Scientist: Our minibinder covers a largely helical face of a bacterial DUF4032 domain-containing protein, where hydrophobic patches lie among charged side chains.

The target is MDGKGSPKFSLDPKSVFQNSALYREFLLEREEILKHKWHLSEQAGHDVGFEKGLLDWIVKHRAAWRASREKDIAKEKGVG

The starting binder is QEEEAEEEIEELLKATGGSTTKKELKLIERAKKLWAQITALLEAVEKHPPEDEEEYEKLAQKVEKKMVAMYSLIVKLAEELKSS

Structure prediction before any mutation:
Amino acid sequence: MDGKGSPKFSLDPKSVFQNSALYREFLLEREEILKHKWHLSEQAGHDVGFEKGLLDWIVKHRAAWRASREKDIAKEKGVG
Amino acid sequence: QEEEAEEEIEELLKATGGSTTKKELKLIERAKKLWAQITALLEAVEKHPPEDEEEYEKLAQKVEKKMVAMYSLIVKLAEELKSS
């Protein structure tokens, strides 16, 4: 009776990470930051680097993106 | 050659109207380190998955702690840049 967990389960390393809401939200934003850096680099004709990509993302896009994410999360949880 | 990162940061400082401080630059450097560490850990797990459950749990906790720290740095940087 003492904390009988799951005695039979698949040890898939990716599944443990994927169950974390923080992990999912971080990976989503990471993808957006990477896409933004790629766009900046394409416009500049060279790799602009992580720092410029992150700072430009935060200054110009993050607030709107977070607002959109929060609205999407609310729809996922509470259409009712 | 290897000056592009420093020049790009300086240009971003100018684009923000010169209000970006050394504190904000240090936050950016911390974020760069955490980003690299998280990326390396995720790649290592994909190439060489931990052999037992205990190692996996320790690695997952380490990654999650770094993600929390990275997220906190992003939020803090956004607030600092907004207020300046």

Colleague: All structures and binding outcomes here are predictions drawn from modeled interfaces, not measurements. Each design is compared with the reference, the best so far, and swaps are always in the binder.

Scientist: Take A31G, I74L and L81S. A31 grazes target F50 and L54, I74 meets I58 and R62, and L81 meets L55.

Colleague: This design ranks lower, with no reliable pose. Glycine may loosen the helix, and serine offers little hydrophobic surface.

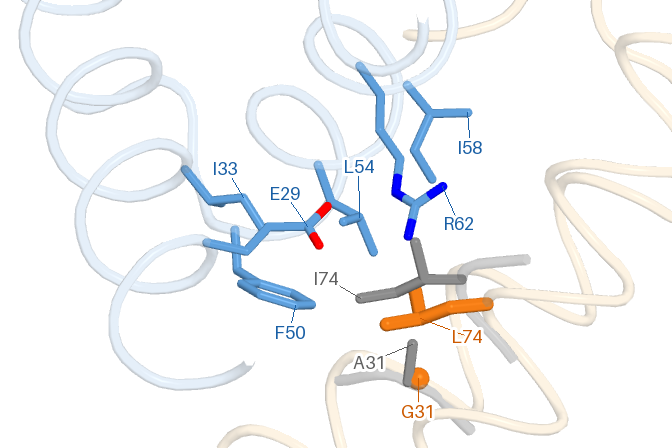
I74L and A31G overlaid on the reference near target F50, L54, I58 and R62, with old side chains gray, new ones orange and target residues blue. Only one of the repeated predictions is pictured each time, with dashes for its possible hydrogen bonds; a bond that most other predictions lack is treated as absent in the text.

Scientist: What about L12M, I28F and Y56Q? L12 touches target L55, I28 touches E51 and L55, and Y56 touches F17.

Colleague: It ranks far higher and becomes the reference. The pose shifts: M12 adds target K52, F28 adds L54, and Q56 moves to V16. Binder Y71 gains a hydrogen bond to target E29. Fuller coverage around target L55 plausibly helps, though the swaps share the credit.

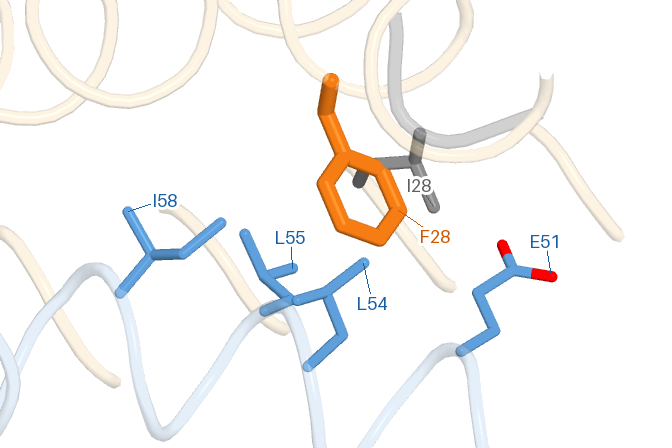
I28F beside target E51, L54, L55 and I58.

Scientist: Now M12F, W35Y, Y71W and S72D. M12 meets target K52 and L55; W35 spans F26, R30, I33 and F50; Y71 contacts L22, F26, E29 and R62. S72 has no steady partner.

Colleague: Far lower, without a dependable pose. Reshaping three packed side chains may spoil the fit.

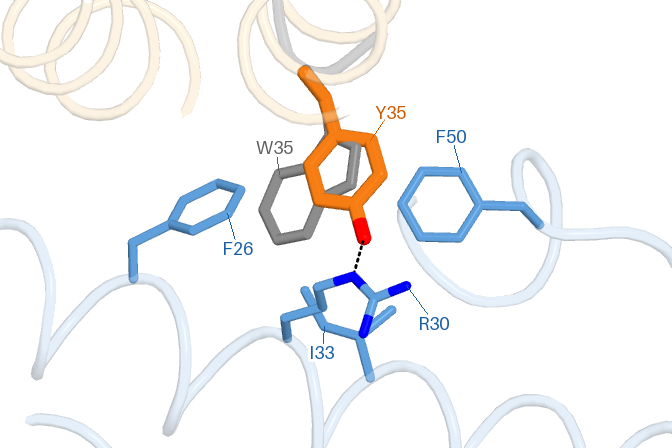
W35Y among target F26, R30, I33 and F50.

Scientist: And F28Y, K32R, M70E and L81I? F28 covers target E51, L54 and L55, K32 forms a salt bridge with E51, M70 meets F26, and L81 brushes V59.

Colleague: The rank drops sharply, and the placement is uncertain. Putting a charge against the target's F26 ring is one possible cost.

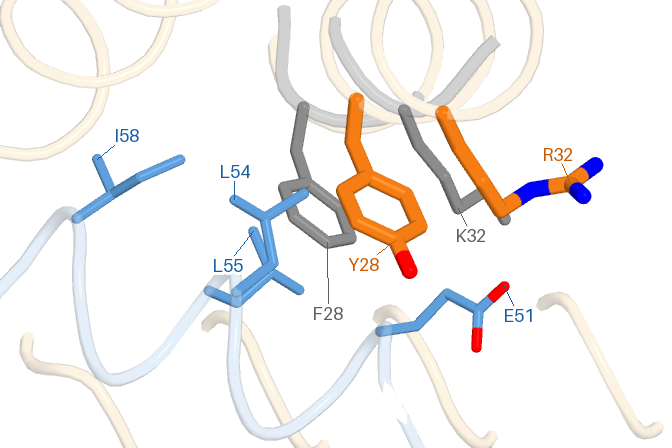
F28Y and K32R near target E51, L54 and L55.

Scientist: Consider L13R, Y71K, A78G and L81Y. L13 meets target L55, Y71 bonds to E29, and A78 and L81 graze I58 and V59 respectively.

Colleague: That ranks lower. Y81 reaches target L55 and V59, but R13 has no stable contact, and K71 loses the E29 bond and approaches R66. Repulsion between those positive charges may contribute.

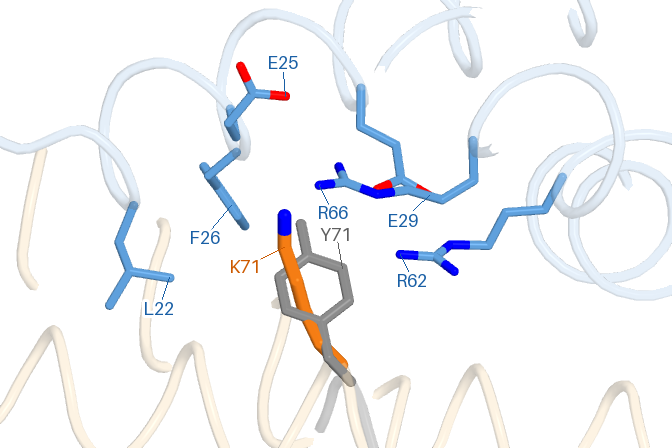
Y71K near target E29, R62 and R66.

Scientist: How do T39E, E46F and V63F fare? T39 skims target F26, E46 touches P13, and V63 touches F17.

Colleague: They rank about level with the reference, which stays. E39 pairs with target R30, F46 grazes P13 and K14, and F63 spans F17, L22 and Y23. Binder A60 and M67 lose contacts, perhaps offsetting those gains.

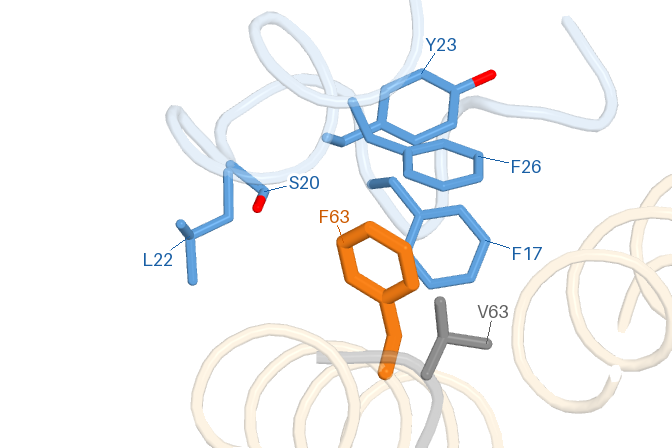
V63F beside target F17, L22 and Y23.

Scientist: Try L13Y, L42Y and L77N. L13 rests on target L55, L42 on F17, Y23 and F26, and L77 on I58.

Colleague: This one ranks much lower and finds no convincing pose. Tyrosine may crowd the aromatic cluster, while asparagine poorly suits a hydrophobic partner.

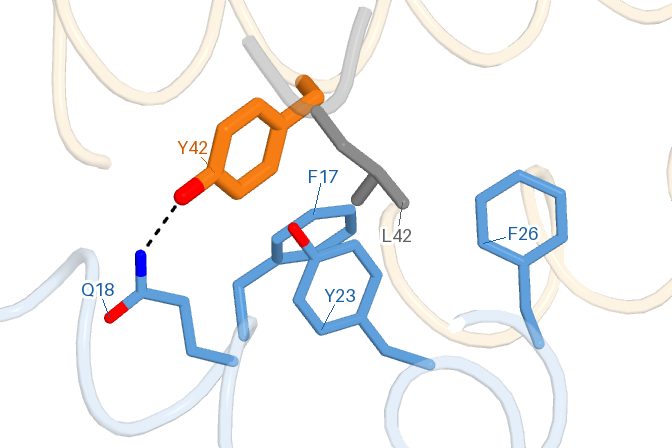
L42Y among target F17, Y23 and F26.

Scientist: What of E46D, P49M and Q56Y? The old residues touch target P13, L11 and V16 respectively.

Colleague: The rank is essentially unchanged, so the reference stands. D46 and M49 lack steady contacts, while Y56 covers target V16 and F17. Restoring tyrosine without an evident cost suggests Y56Q mattered little earlier.

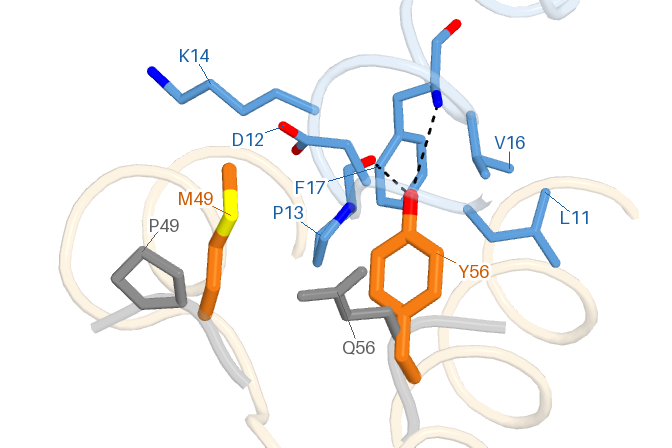
Q56Y and P49M near target L11, P13, V16 and F17.

Scientist: Then E46F, A60R, V63F and I74M. E46 meets target P13, A60 and V63 meet F17, and I74 meets I58 and R62.

Colleague: It ranks higher, and all four carry into the new reference. F46 covers target P13 and K14, F63 covers F17, L22 and Y23, and M74 retains its predecessor's partners. R60 lies along target V16 and F17 and hydrogen-bonds to the V16 backbone. Both phenylalanines appeared in a tied design, so R60 or M74 may make the difference, though that design also had T39E.

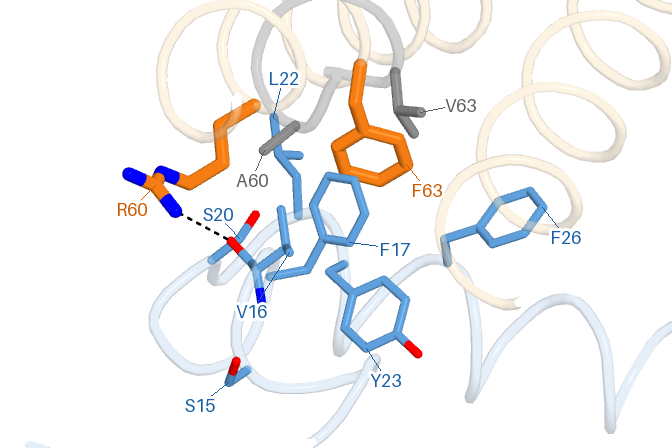
V63F and A60R near target V16, F17, L22 and Y23.

Scientist: Suppose L13M, Q56M and F63Y. L13 touches target L55, Q56 touches V16, and F63 touches F17, L22 and Y23.

Colleague: The design ranks lower. M13 keeps target L55, M56 adds P13, and Y63 bonds to the L22 and Y23 backbone. Binder R60 loses its backbone bond, however, and the new bonds may not repay burying a hydroxyl.

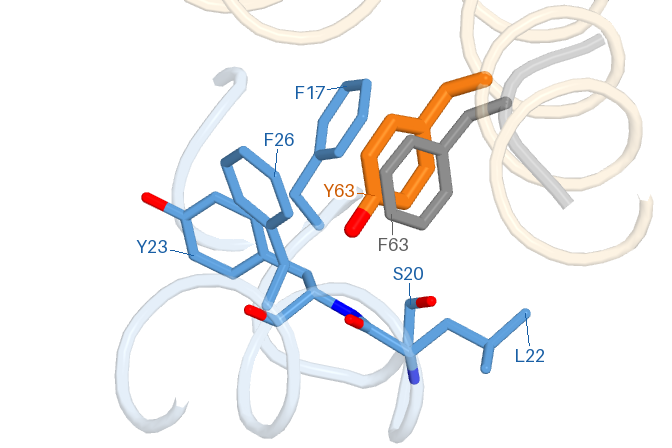
F63Y beside target F17, L22 and Y23.

Scientist: And F28Y, V45L and F63Q? F28 spans target E51, L54, L55 and I58; V45 meets V16 and F17; F63 covers F17, L22 and Y23.

Colleague: These rank lower too. Y28 adds a bond to the target's E51 backbone, but L45 keeps only F17 and Q63 disengages. Thinner packing around target F17 is a likely cost.

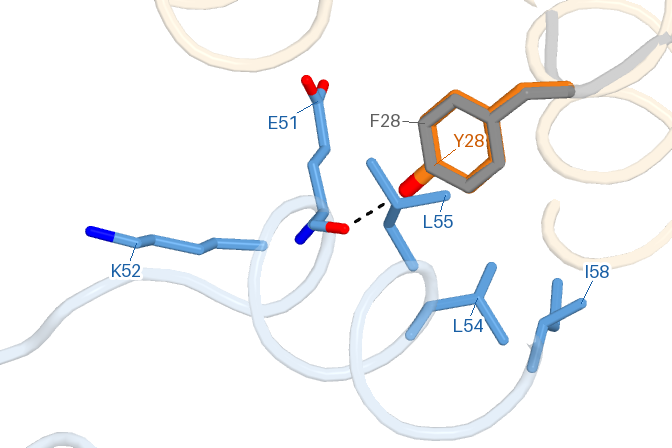
F28Y against target E51, L54, L55 and I58.

Scientist: What about I9F, I38V and M74W? I9 contacts target E51 and L55, I38 contacts F26, and M74 contacts I58 and R62.

Colleague: It ranks below the reference. F9 keeps only target L55, V38 keeps F26, and W74 adds I33 and L54. Binder F28 loses target I58, so the tryptophan may be displacing a useful neighbor.

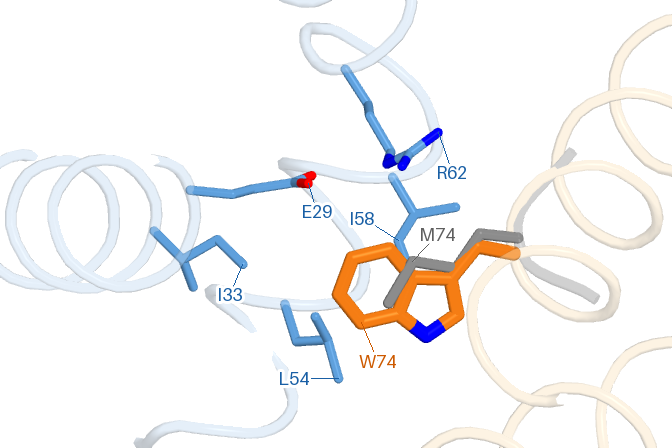
M74W near target I33, L54, I58 and R62.

Scientist: Take W35V, P49W and R60M. W35 spans target F26, R30, I33 and F50, P49 touches P13, and R60 bonds to V16.

Colleague: Here the rank falls far lower. W49 adds target V16 and F17, but V35 retains only F50, and M60 cannot make arginine's bond. Valine probably leaves much of the tryptophan's space empty.

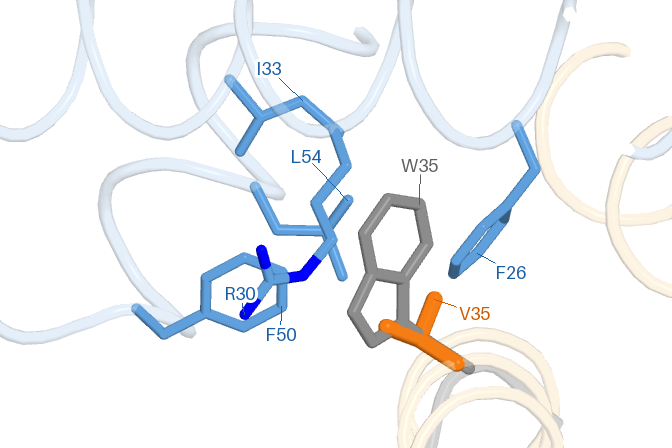
W35V among target F26, R30, I33 and F50.

Scientist: How about I9L, E51K and M67I? I9 meets target E51 and L55, the binder's own E51 meets L11, and M67 meets L22 and F26.

Colleague: Lower in rank. L9 keeps only target L55, K51 just brushes L11, and I67 holds both partners. Binder R60 leaves target V16 and F17, which may matter, though the contacts don't explain why it moves.

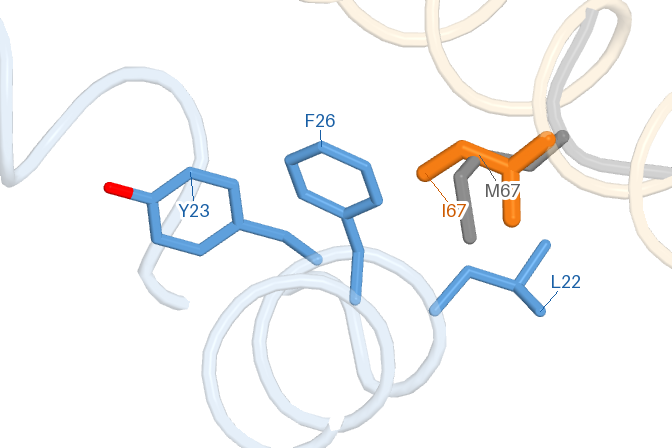
M67I beside target L22, Y23 and F26.

Scientist: Consider I9L, K32N, L42R and V75A. I9 touches target E51 and L55, K32 pairs with E51, L42 sits on F17, Y23 and F26, and V75 grazes R62.

Colleague: That ranks far lower, with no trustworthy pose. Asparagine cannot form the salt bridge, and arginine would bring charge into a hydrophobic cluster; either could hurt.

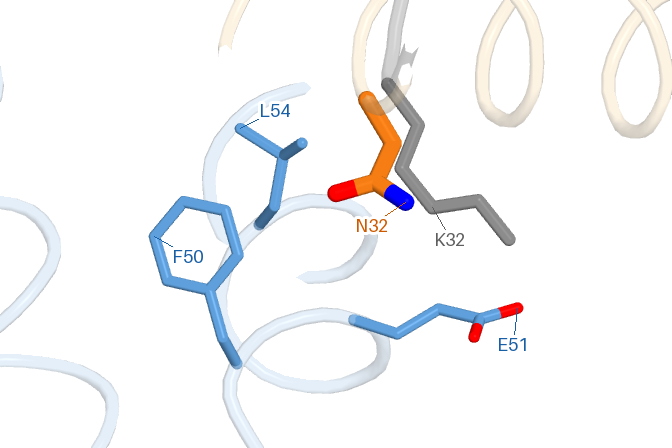
K32N overlaid on the reference near target F50, E51 and L54.

Scientist: And P49M, M70F and L77I? The originals meet target P13, F26 and I58 respectively.

Colleague: The design ranks much lower, although all three keep those partners. M49 adds target V16 and F17, while binder L42, V45 and R60 lose interactions there. P49M also appeared in a tied design, so the cause is unclear.

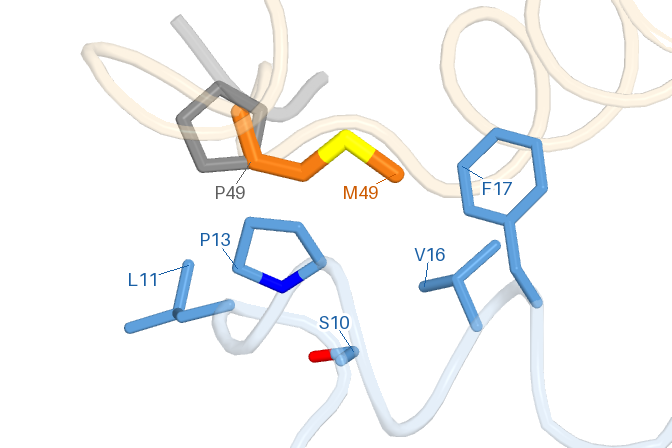
P49M near target P13, V16 and F17.

Scientist: What of L13V, Y71F and L77I? L13 touches target L55, Y71 meets L22 and R62 and bonds to E29, and L77 touches I58.

Colleague: It ranks lower. I77 keeps target I58, but V13 loses L55, and F71 touches L22 and E25 with no hydroxyl for E29. Both losses plausibly count.

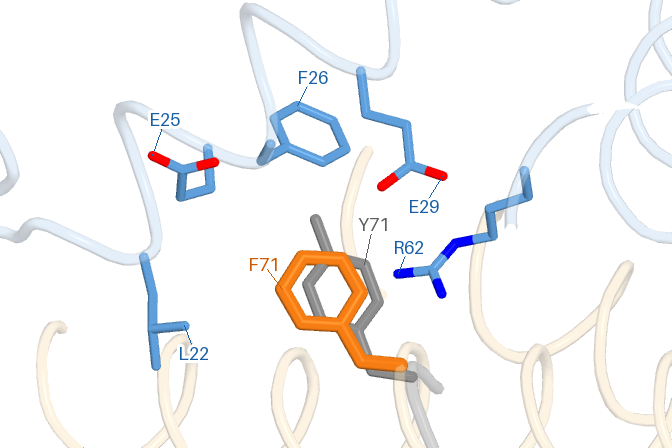
Y71F near target L22, E25, E29 and R62.

Scientist: Which design is best overall?

Colleague: The one combining L12M, I28F, Y56Q, E46F, A60R, V63F and I74M, which ranks far higher than the start and has a confident predicted interface.

Its sequence is QEEEAEEEIEEMLKATGGSTTKKELKLFERAKKLWAQITALLEAVFKHPPEDEEEQEKLRQKFEKKMVAMYSLMVKLAEELKSS

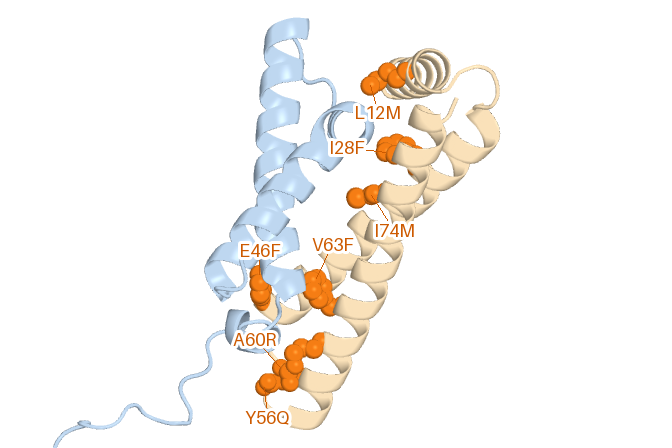
The final complex, with the target pale blue, the binder pale orange and side chains changed from the start as orange spheres.

Scientist: So what does this target want?

Colleague: The predictions favor hydrophobic coverage of two patches. Around target F17, L22, Y23 and F26, that means binder L42, F63, M67 and M70. Around target L54, L55 and I58, it means binder M12, L13, F28, M74 and L77. Between them, binder W35 supplies a broad ring against target F26, I33 and F50.

The favored polar links are binder K32 to target E51, binder R60 to the target's V16 backbone, and binder Y71's hydroxyl to target E29. Since swaps come in groups, individual roles remain inferred. Still, the predictions argue against shrinking binder W35, putting charges into the hydrophobic patches, placing a positive charge near target R66, or adding bulk that costs neighbors their contacts.